The target is an RNA-binding protein from Bacteroidota.

Target sequence: MLNFIRVRRSNEQDIGEVLKDFFKAFKIDGKVNEIRIKEVWEEVMGKTMARYTSDVRLHNGQLKVFINSAPLKHELTYNKDVIIQRINEAFGEEIVNKLIIH

Starting nanobody, numbered sequentially along the chain: QVQLVESGGGLVQPRGSLRLSCAASGFIFSILAVSWYRQAPGKEREMVSTILTLAGFTNYSDSVKGRFTISRDNAKNTVYLHMNSLKPEDTAVYYCNADTGRSSPWGQGTQVTVSS

Computed backbone of the complex, before any changes:
């Protein structure tokens, strides 16, 4: 099953160069995800939630959201796991592993 | 795409009550919040109340706090605005608005008239 995905493998030296380029692209992808998180937050949580959100930051799998409504912070605390799941679904991979609500 | 239809408006006497309905159809799973707005003649459209679908959060403008209640019925895909203690200054066209993240469709509006 895995083999049909990788059936067009090149030689060992080509694979080594691809891995080096992957590490460079992965670091770039990390910065892209840090930029994209603001768009993804609004898409997942909505424009209404974004109006209560003063800042959104993603670093090393840690998603920090700054909410300017104390009642809303309280309600969001009960929904952390669902929020993390929806954000990761929007990215298509497990980017966020912790949500901090300020 | 999401479509919204408001109903329940009408003519009512002061201190009376009305219940407005905002029925949603189409891709309703995309709805993240529903808000009621109103627009009186010569005035800008103003927020009245909001309900978020994910959290149990509701919000109200100061002018309607304690008199209006927003609620939802998931079985009917409908959001309600229960309006009590109505005043002539509540006279307006009431609109519902859905927040889907990517778009914010509006209903056509329903007229509420509170006689003076």
């Amino acid at each position: 099953m895995l083999n049909f995905i990788r059936v067009r493998r090149s030689n060992e030296q080509d694979i080594g160069e691809v891995l080096k380029d992957f590490f460079k692209a992965f670091k770039i992808d990390g910065k892209v995800n840090e930029i994209r998180i603001k768009e993804v937050w609004e898409e997942v949580m909505g424009k209404t939630m974004a109006r209560y959100t003063s800042d959104v930051r993603l670093h090393n799998g840690q998603l920090k959201v700054f909410i300017n409504s104390a009642p809303l912070k309280h309600e969001l605390t009960y929904n952390k796991d669902v929020i993390i799941q929806r954000i990761n679904e929007a990215f298509g991979e497990e980017i966020v592993n912790k949500l901090i609500i300020h | 795409q999401v479509q919204l239809v408001e109903s329940g408006g009408g003519l009512v006497q002061p201190r009376g009550s009305l219940r407005l309905s905002c029925a949603a159809s189409g891709f309703i799973f995309s709805i993240l919040a529903v808000s009621w707005y109103r627009q009186a003649p010569g005035k800008e459209r103003e927020m009245v109340s909001t309900i978020l679908t994910l959290a149990g959060f509701t919000n109200y403008s100061d002018s309607v706090k304690g008199r209006f209640t927003i609620s939802r019925d998931n079985a009917k895909n409908t959001v309600y605005l229960h309006m009590n203690s109505l005043k002539p200054e509540d006279t307006a066209v009431y609109y519902c608005n859905a927040d889907t993240g990517r778009s914010s469709p509006w209903g056509q509006g329903t007229q509420v008239t509170v006689s003076s």

All structures and outcomes here come from computed predictions of the interface, not from measurements of binding.

Trial 1 introduced L32P in CDR1 with S103P and S104Y in CDR3, and was expected to hurt. The binder's L32 had rested against target V44, M45 and G46, whereas proline kept only V44. Binder G101 also lost its backbone hydrogen bond to target K47. Proline is compact and constrains the backbone, so either one may have disturbed its loop.

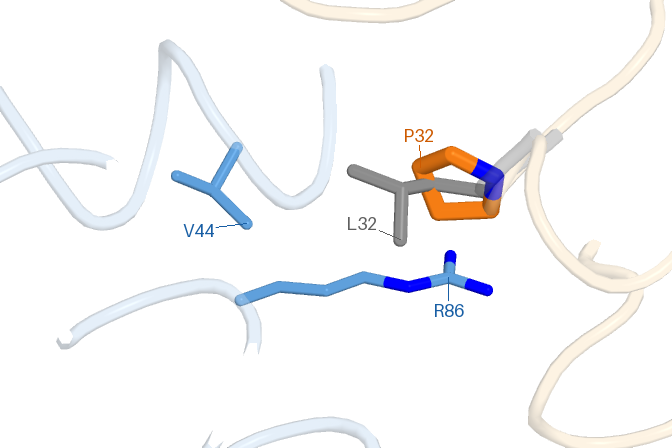
L32P (old side chain gray, new orange) near target V44 and R86 (blue), with the old binder overlaid on the new pose. In every panel, a dashed line is a polar contact in that particular model; only those that persist from model to model count as bonds in the text.

Trial 2 paired F57W in CDR2 with G101V in CDR3. It was expected to hurt badly, and no reliable binding arrangement emerged. Binder F57 had nestled among target Y52, P71 and L72, while G101 bonded to K47. Added bulk at either site could have been responsible.

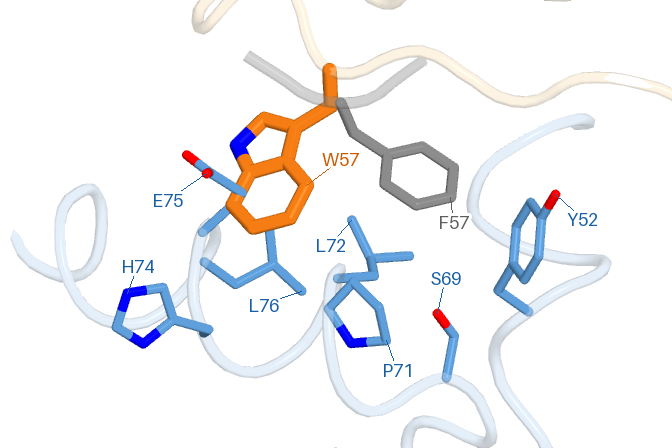
F57W overlaid on the earlier pose, near target Y52, P71 and L72.

Trial 3 combined L32P with L52F in CDR2 and was expected to hurt greatly. Binder L52 had lain against target T48 and M49, but the variant could not be placed with confidence. Proline 32 had now appeared in two setbacks, though never alone.

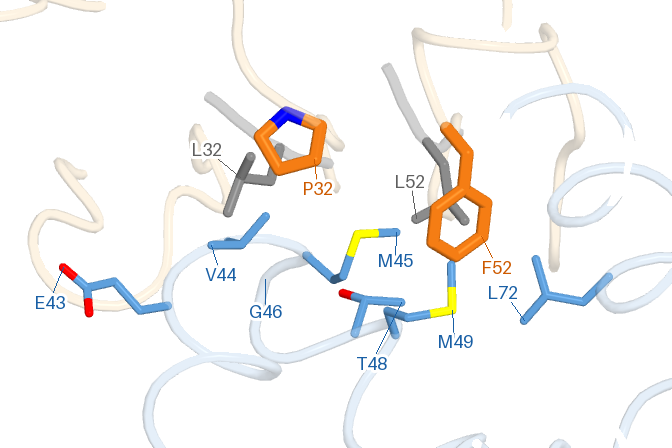
L32P and L52F near target V44, M45, T48 and M49.

In trial 4, F29S in CDR1 and A55I in CDR2 were expected to make little difference. Binder position 29 made no lasting contact either way. Isoleucine 55 reached target L76 and N79, but binder F57 traded target Y52 for E75, perhaps cancelling the gain. The starting design remained the template, the best so far.

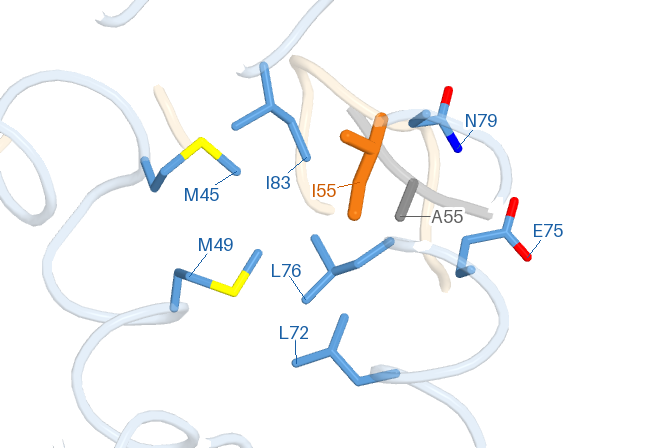
A55I near target E75, L76 and N79.

Trial 5 tried F57W with R102V in CDR3, a pair expected to hurt severely. Valine could not keep the salt bridge from binder R102 to target E43, and the complex had no dependable model. Tryptophan 57 had fared poorly with different partners, suggesting that its ring was too large for this spot.

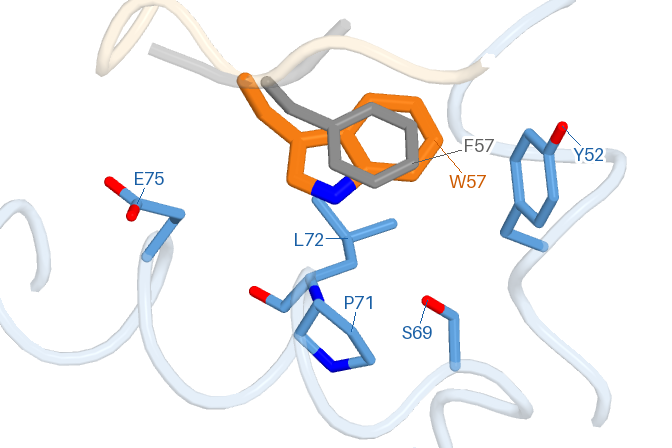
F57W near target Y52, P71 and L72.

Trial 6 made I28T in CDR1 and L54W in CDR2. These were expected to help, and both entered the template. Binder L54 had touched target M45 and I83; tryptophan kept those and added M49 and N79, while the backbone of binder G56 gained a hydrogen bond to target E75. Position 28 stayed off the target, so the likelier cause was the broad indole ring covering a largely hydrophobic helical surface.

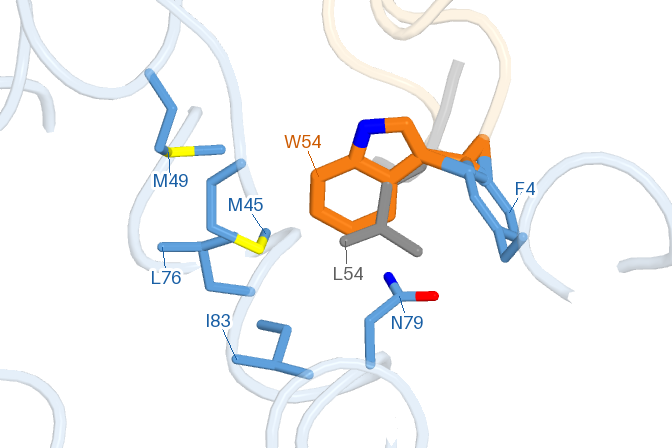
L54W near target M45, M49, N79 and I83, with the old binder overlaid on the new pose.

Trial 7 brought together F27M in CDR1 with D99N and G101K in CDR3, and was expected to hurt heavily. Binder D99 had hydrogen-bonded to the backbone of target K47 and T48 and to the T48 side chain. Aspartate suits the exposed backbone amides at the start of a helix, and neutral asparagine may have served less well. With no trustworthy structure, the effects could not be separated.

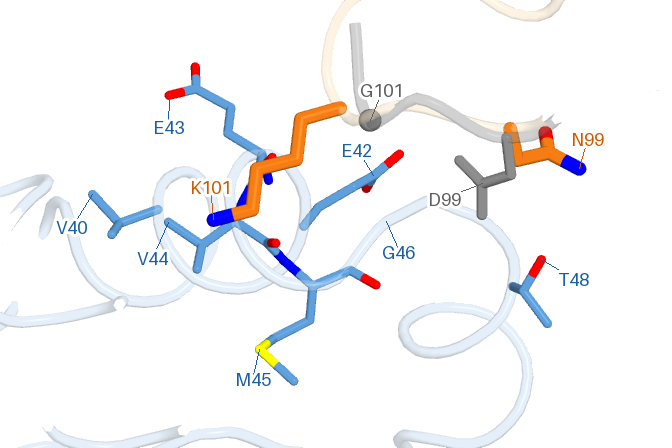
D99N and G101K overlaid on the earlier pose, near target E43, G46 and T48.

In trial 8, F27P and S30G in CDR1 joined T53K in CDR2, and the set was expected to hurt a great deal. None of these binder positions had made steady contact, but the new lysine sat near target R86. Repulsion between the positive charges was a plausible cause, although the CDR1 substitutions could also have reshaped that loop.

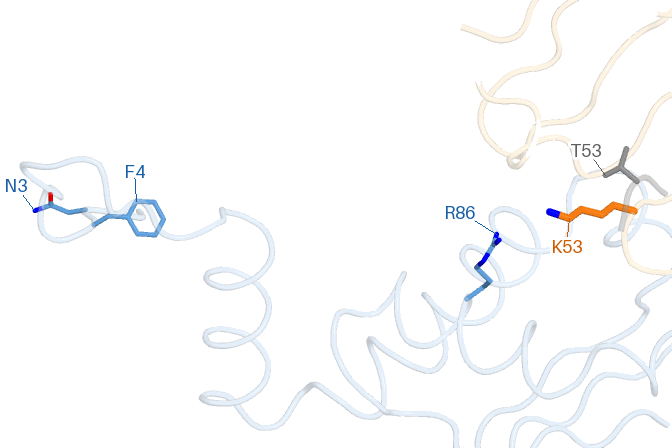
T53K near target N3, F4 and R86.

Trial 9, with L52V and W54L in CDR2, was expected to hurt substantially. Valine 52 only grazed target T48 and M49, leucine 54 no longer reached M49, and binder G56 lost its bond to target E75. Smaller side chains apparently left this surface underfilled.

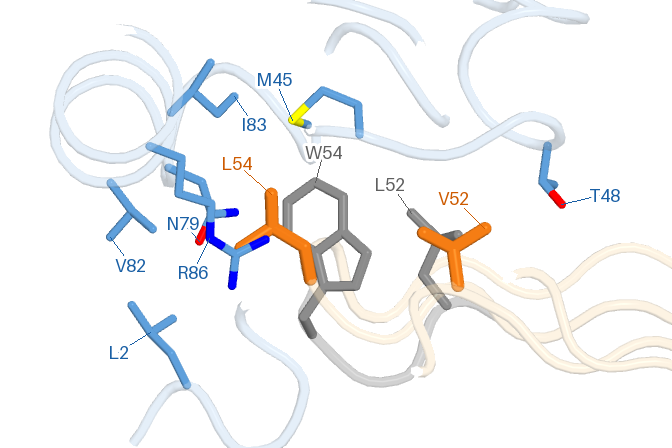
W54L and L52V near target M45, T48, N79 and I83.

Trial 10 combined F57V with D99H and was expected to hurt sharply. It removed both the binder's ring beside target P71 and its carboxylate beside K47 and T48. The resulting model was too uncertain to show which loss mattered more.

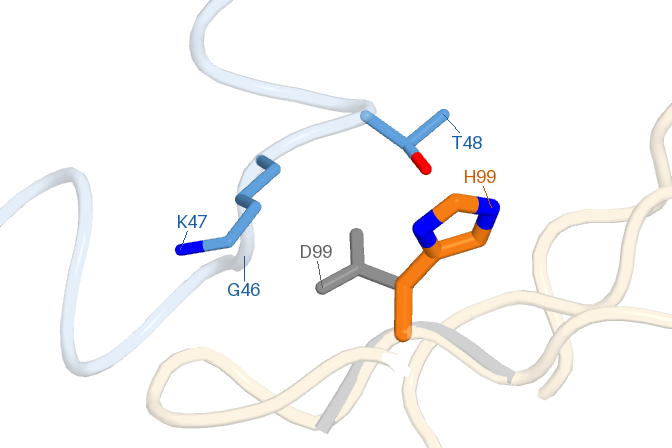
D99H overlaid on the earlier pose, near target G46, K47 and T48.

Trial 11 introduced S30K in CDR1 with A55I and G56N in CDR2. The combination was expected to help and became the template. Isoleucine 55 pressed against target E75, which alanine had only brushed, and binder R102 gained packing against target E43. However, position 56 lost its backbone bond, and lysine 30 made no steady contact. Since A55I had been part of a neutral trial, the contacts did not fully explain the gain.

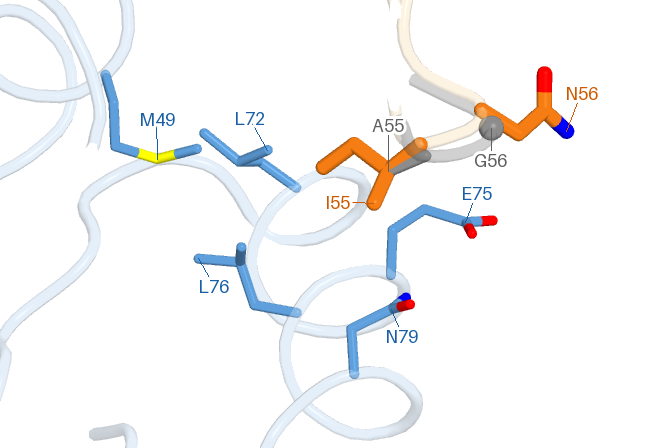
A55I and G56N near target E75, L76 and N79.

For trial 12, the substitutions were I55N and F57Y in CDR2 and S104E in CDR3; they were expected to hurt considerably. Asparagine 55 barely reached target E75, tyrosine 57 lost target Y52, and binder W54 slipped off I83. Glutamate 104 formed a salt bridge with target R51, but this seemingly could not repay the lost packing.

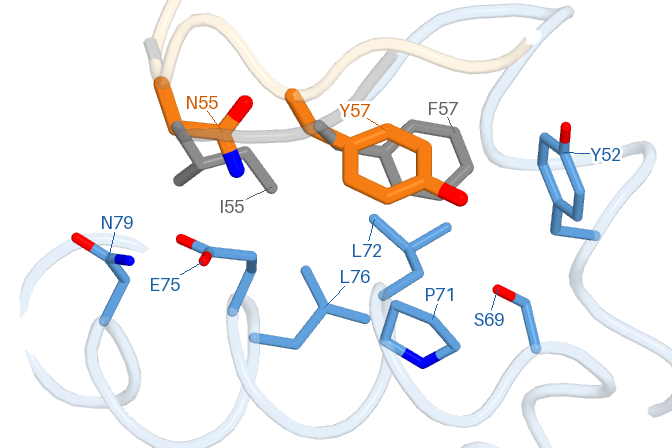
F57Y and I55N near target Y52, P71, L72 and E75.

Trial 13 made T50I and L52F in CDR2, which were expected to help and were carried into the template. Threonine 50 had only skimmed target T48, whereas isoleucine packed against T48 and Y52. Phenylalanine 52 kept T48 and added M49. The larger nonpolar pair probably fitted this helix more closely, outweighing the loss of binder G101's bond to target K47. L52F, part of the setback in trial 3, could therefore be accommodated in another context.

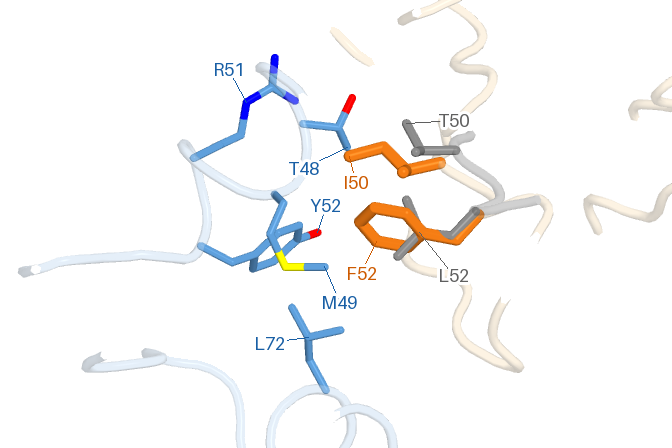
L52F and T50I near target T48, M49 and Y52.

Trial 14 combined L32A and A33S in CDR1 with I50T, and was expected to hurt markedly. Alanine 32 lost target M45, and threonine 50 gave up close packing on target T48 and Y52. Serine 33 gained a hydrogen bond to T48, apparently a poor exchange for that nonpolar contact.

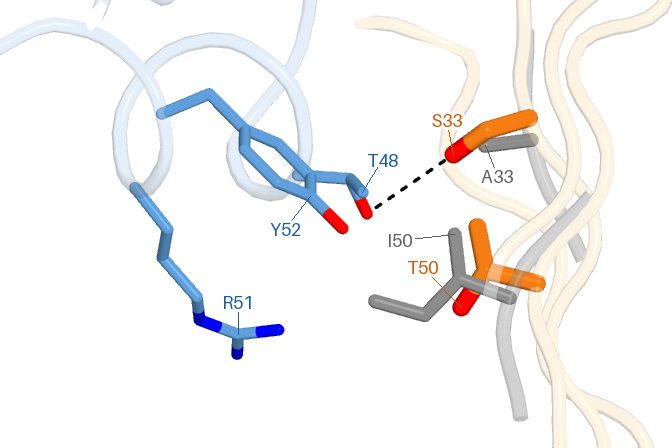
I50T and A33S near target T48, R51 and Y52.

In trial 15, F29Y and D99N were expected to hurt badly, and the binder could not be positioned reliably. Binder F29 had no steady contact and had tolerated serine earlier. That pointed to D99N, strengthening the inference that the site at target K47 and T48 favored a carboxylate.

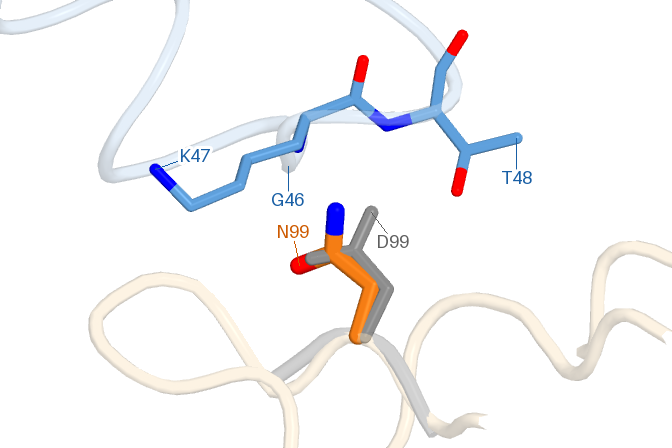
D99N overlaid on the earlier pose, near target G46, K47 and T48.

Trial 16 changed CDR2 through I50T, W54I and N56G, and was expected to hurt greatly. Binder W54 had spanned target M45, L76, N79 and I83, while isoleucine packed only on R86. Threonine 50 again loosened the contact with target T48 and Y52. Hydrophobicity alone seemed insufficient at position 54 without the ring's reach.

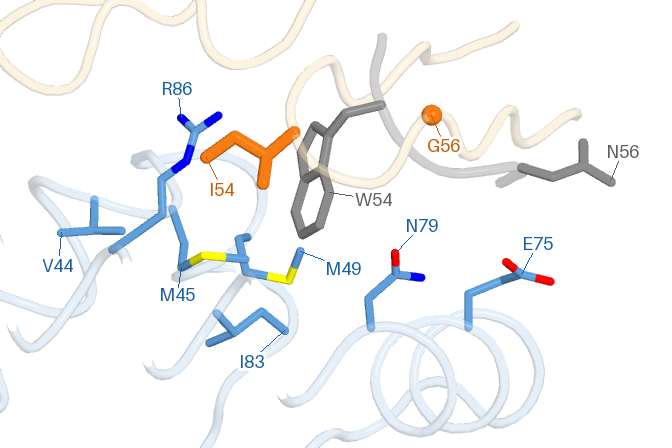
W54I and N56G near target M45, E75, I83 and R86.

Trial 17 tested S35T at the end of CDR1 with I50F and I55H, a set expected to hurt. Phenylalanine 50 retained target T48 and Y52, histidine 55 moved from E75 to L76, and the binder's framework Y37 lost its hydrogen bond to target R51. Other contacts were gained, so the cause remained unclear.

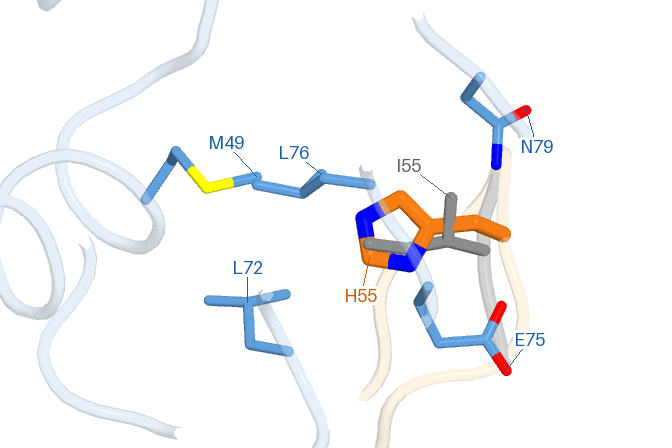
I55H near target E75, L76 and N79.

With K30S, I50T and W54S, trial 18 was expected to hurt severely. Serine 54 lost all steady contact with the target patch around M45 and I83, and threonine 50 merely grazed T48 and R51. Position 30 stayed off the target, so the emptied CDR2 sites were the likely explanation.

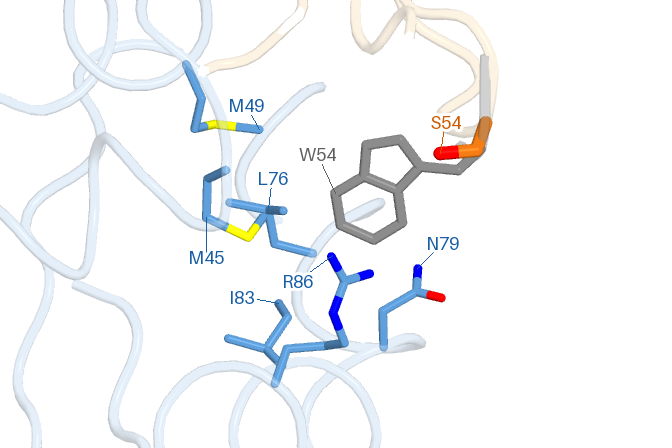
W54S near target M45, L76, N79 and I83.

Trial 19 combined F52W, F57V and G101T and was expected to leave binding about the same, so the template was retained. The binder shifted, with tryptophan 52 hydrogen-bonding to the backbone of target M45 and extending to target Y52 and L72. Valine 57 moved to E75, L76 and N79, while binder L32 and A33 lost their packing. The larger ring at 52 may have covered surface vacated by F57.

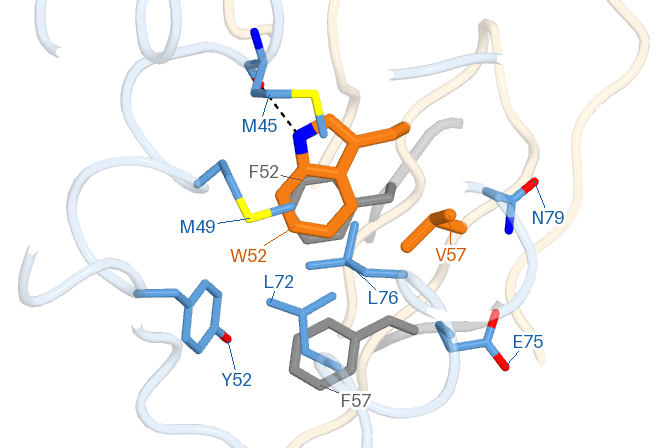
F52W and F57V near target M45, Y52, L72 and E75.

The best design overall came from trial 13 and carried I28T, S30K, T50I, L52F, L54W, A55I and G56N. Its interface was confidently modelled, and these substitutions together were expected to help greatly relative to the start.

Final sequence: QVQLVESGGGLVQPRGSLRLSCAASGFTFKILAVSWYRQAPGKEREMVSIIFTWINFTNYSDSVKGRFTISRDNAKNTVYLHMNSLKPEDTAVYYCNADTGRSSPWGQGTQVTVSS

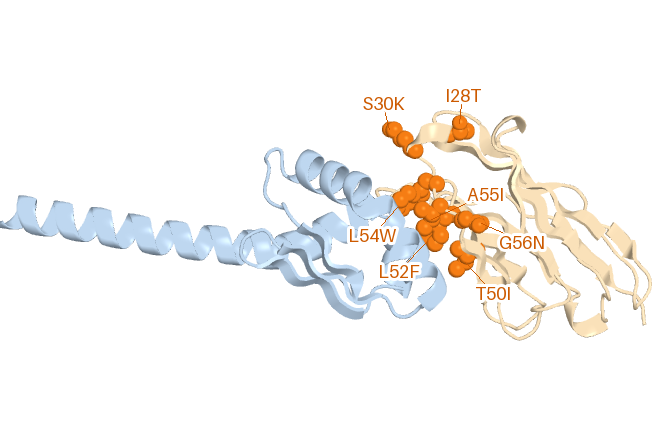
The final complex, with the target pale blue, the binder pale orange and the changed side chains as orange spheres.

The predictions favored a large, mostly nonpolar CDR2 face against the target's helices. Binder W54 covered target M45, L76, N79 and I83, while I50 and F52 covered target T48, M49 and Y52, and I55 rested on E75. Binder F57 suited target Y52, P71 and L72, although valine was tolerated alongside W52 in a shifted pose. In CDR1, L32 and A33 packed on target M45 and T48. The main polar anchor appeared to be binder D99 at target K47 and T48, supported by hydrogen bonds from binder Y37 to target R51 and from binder N59 to target Y52.

The predictions argued against replacing D99, shrinking W54, returning position 50 to threonine, or placing proline at 32, tryptophan at 57 or a positive charge near target R86. Because substitutions always came in groups, these remained inferences, best supported where the same pattern recurred with different partners.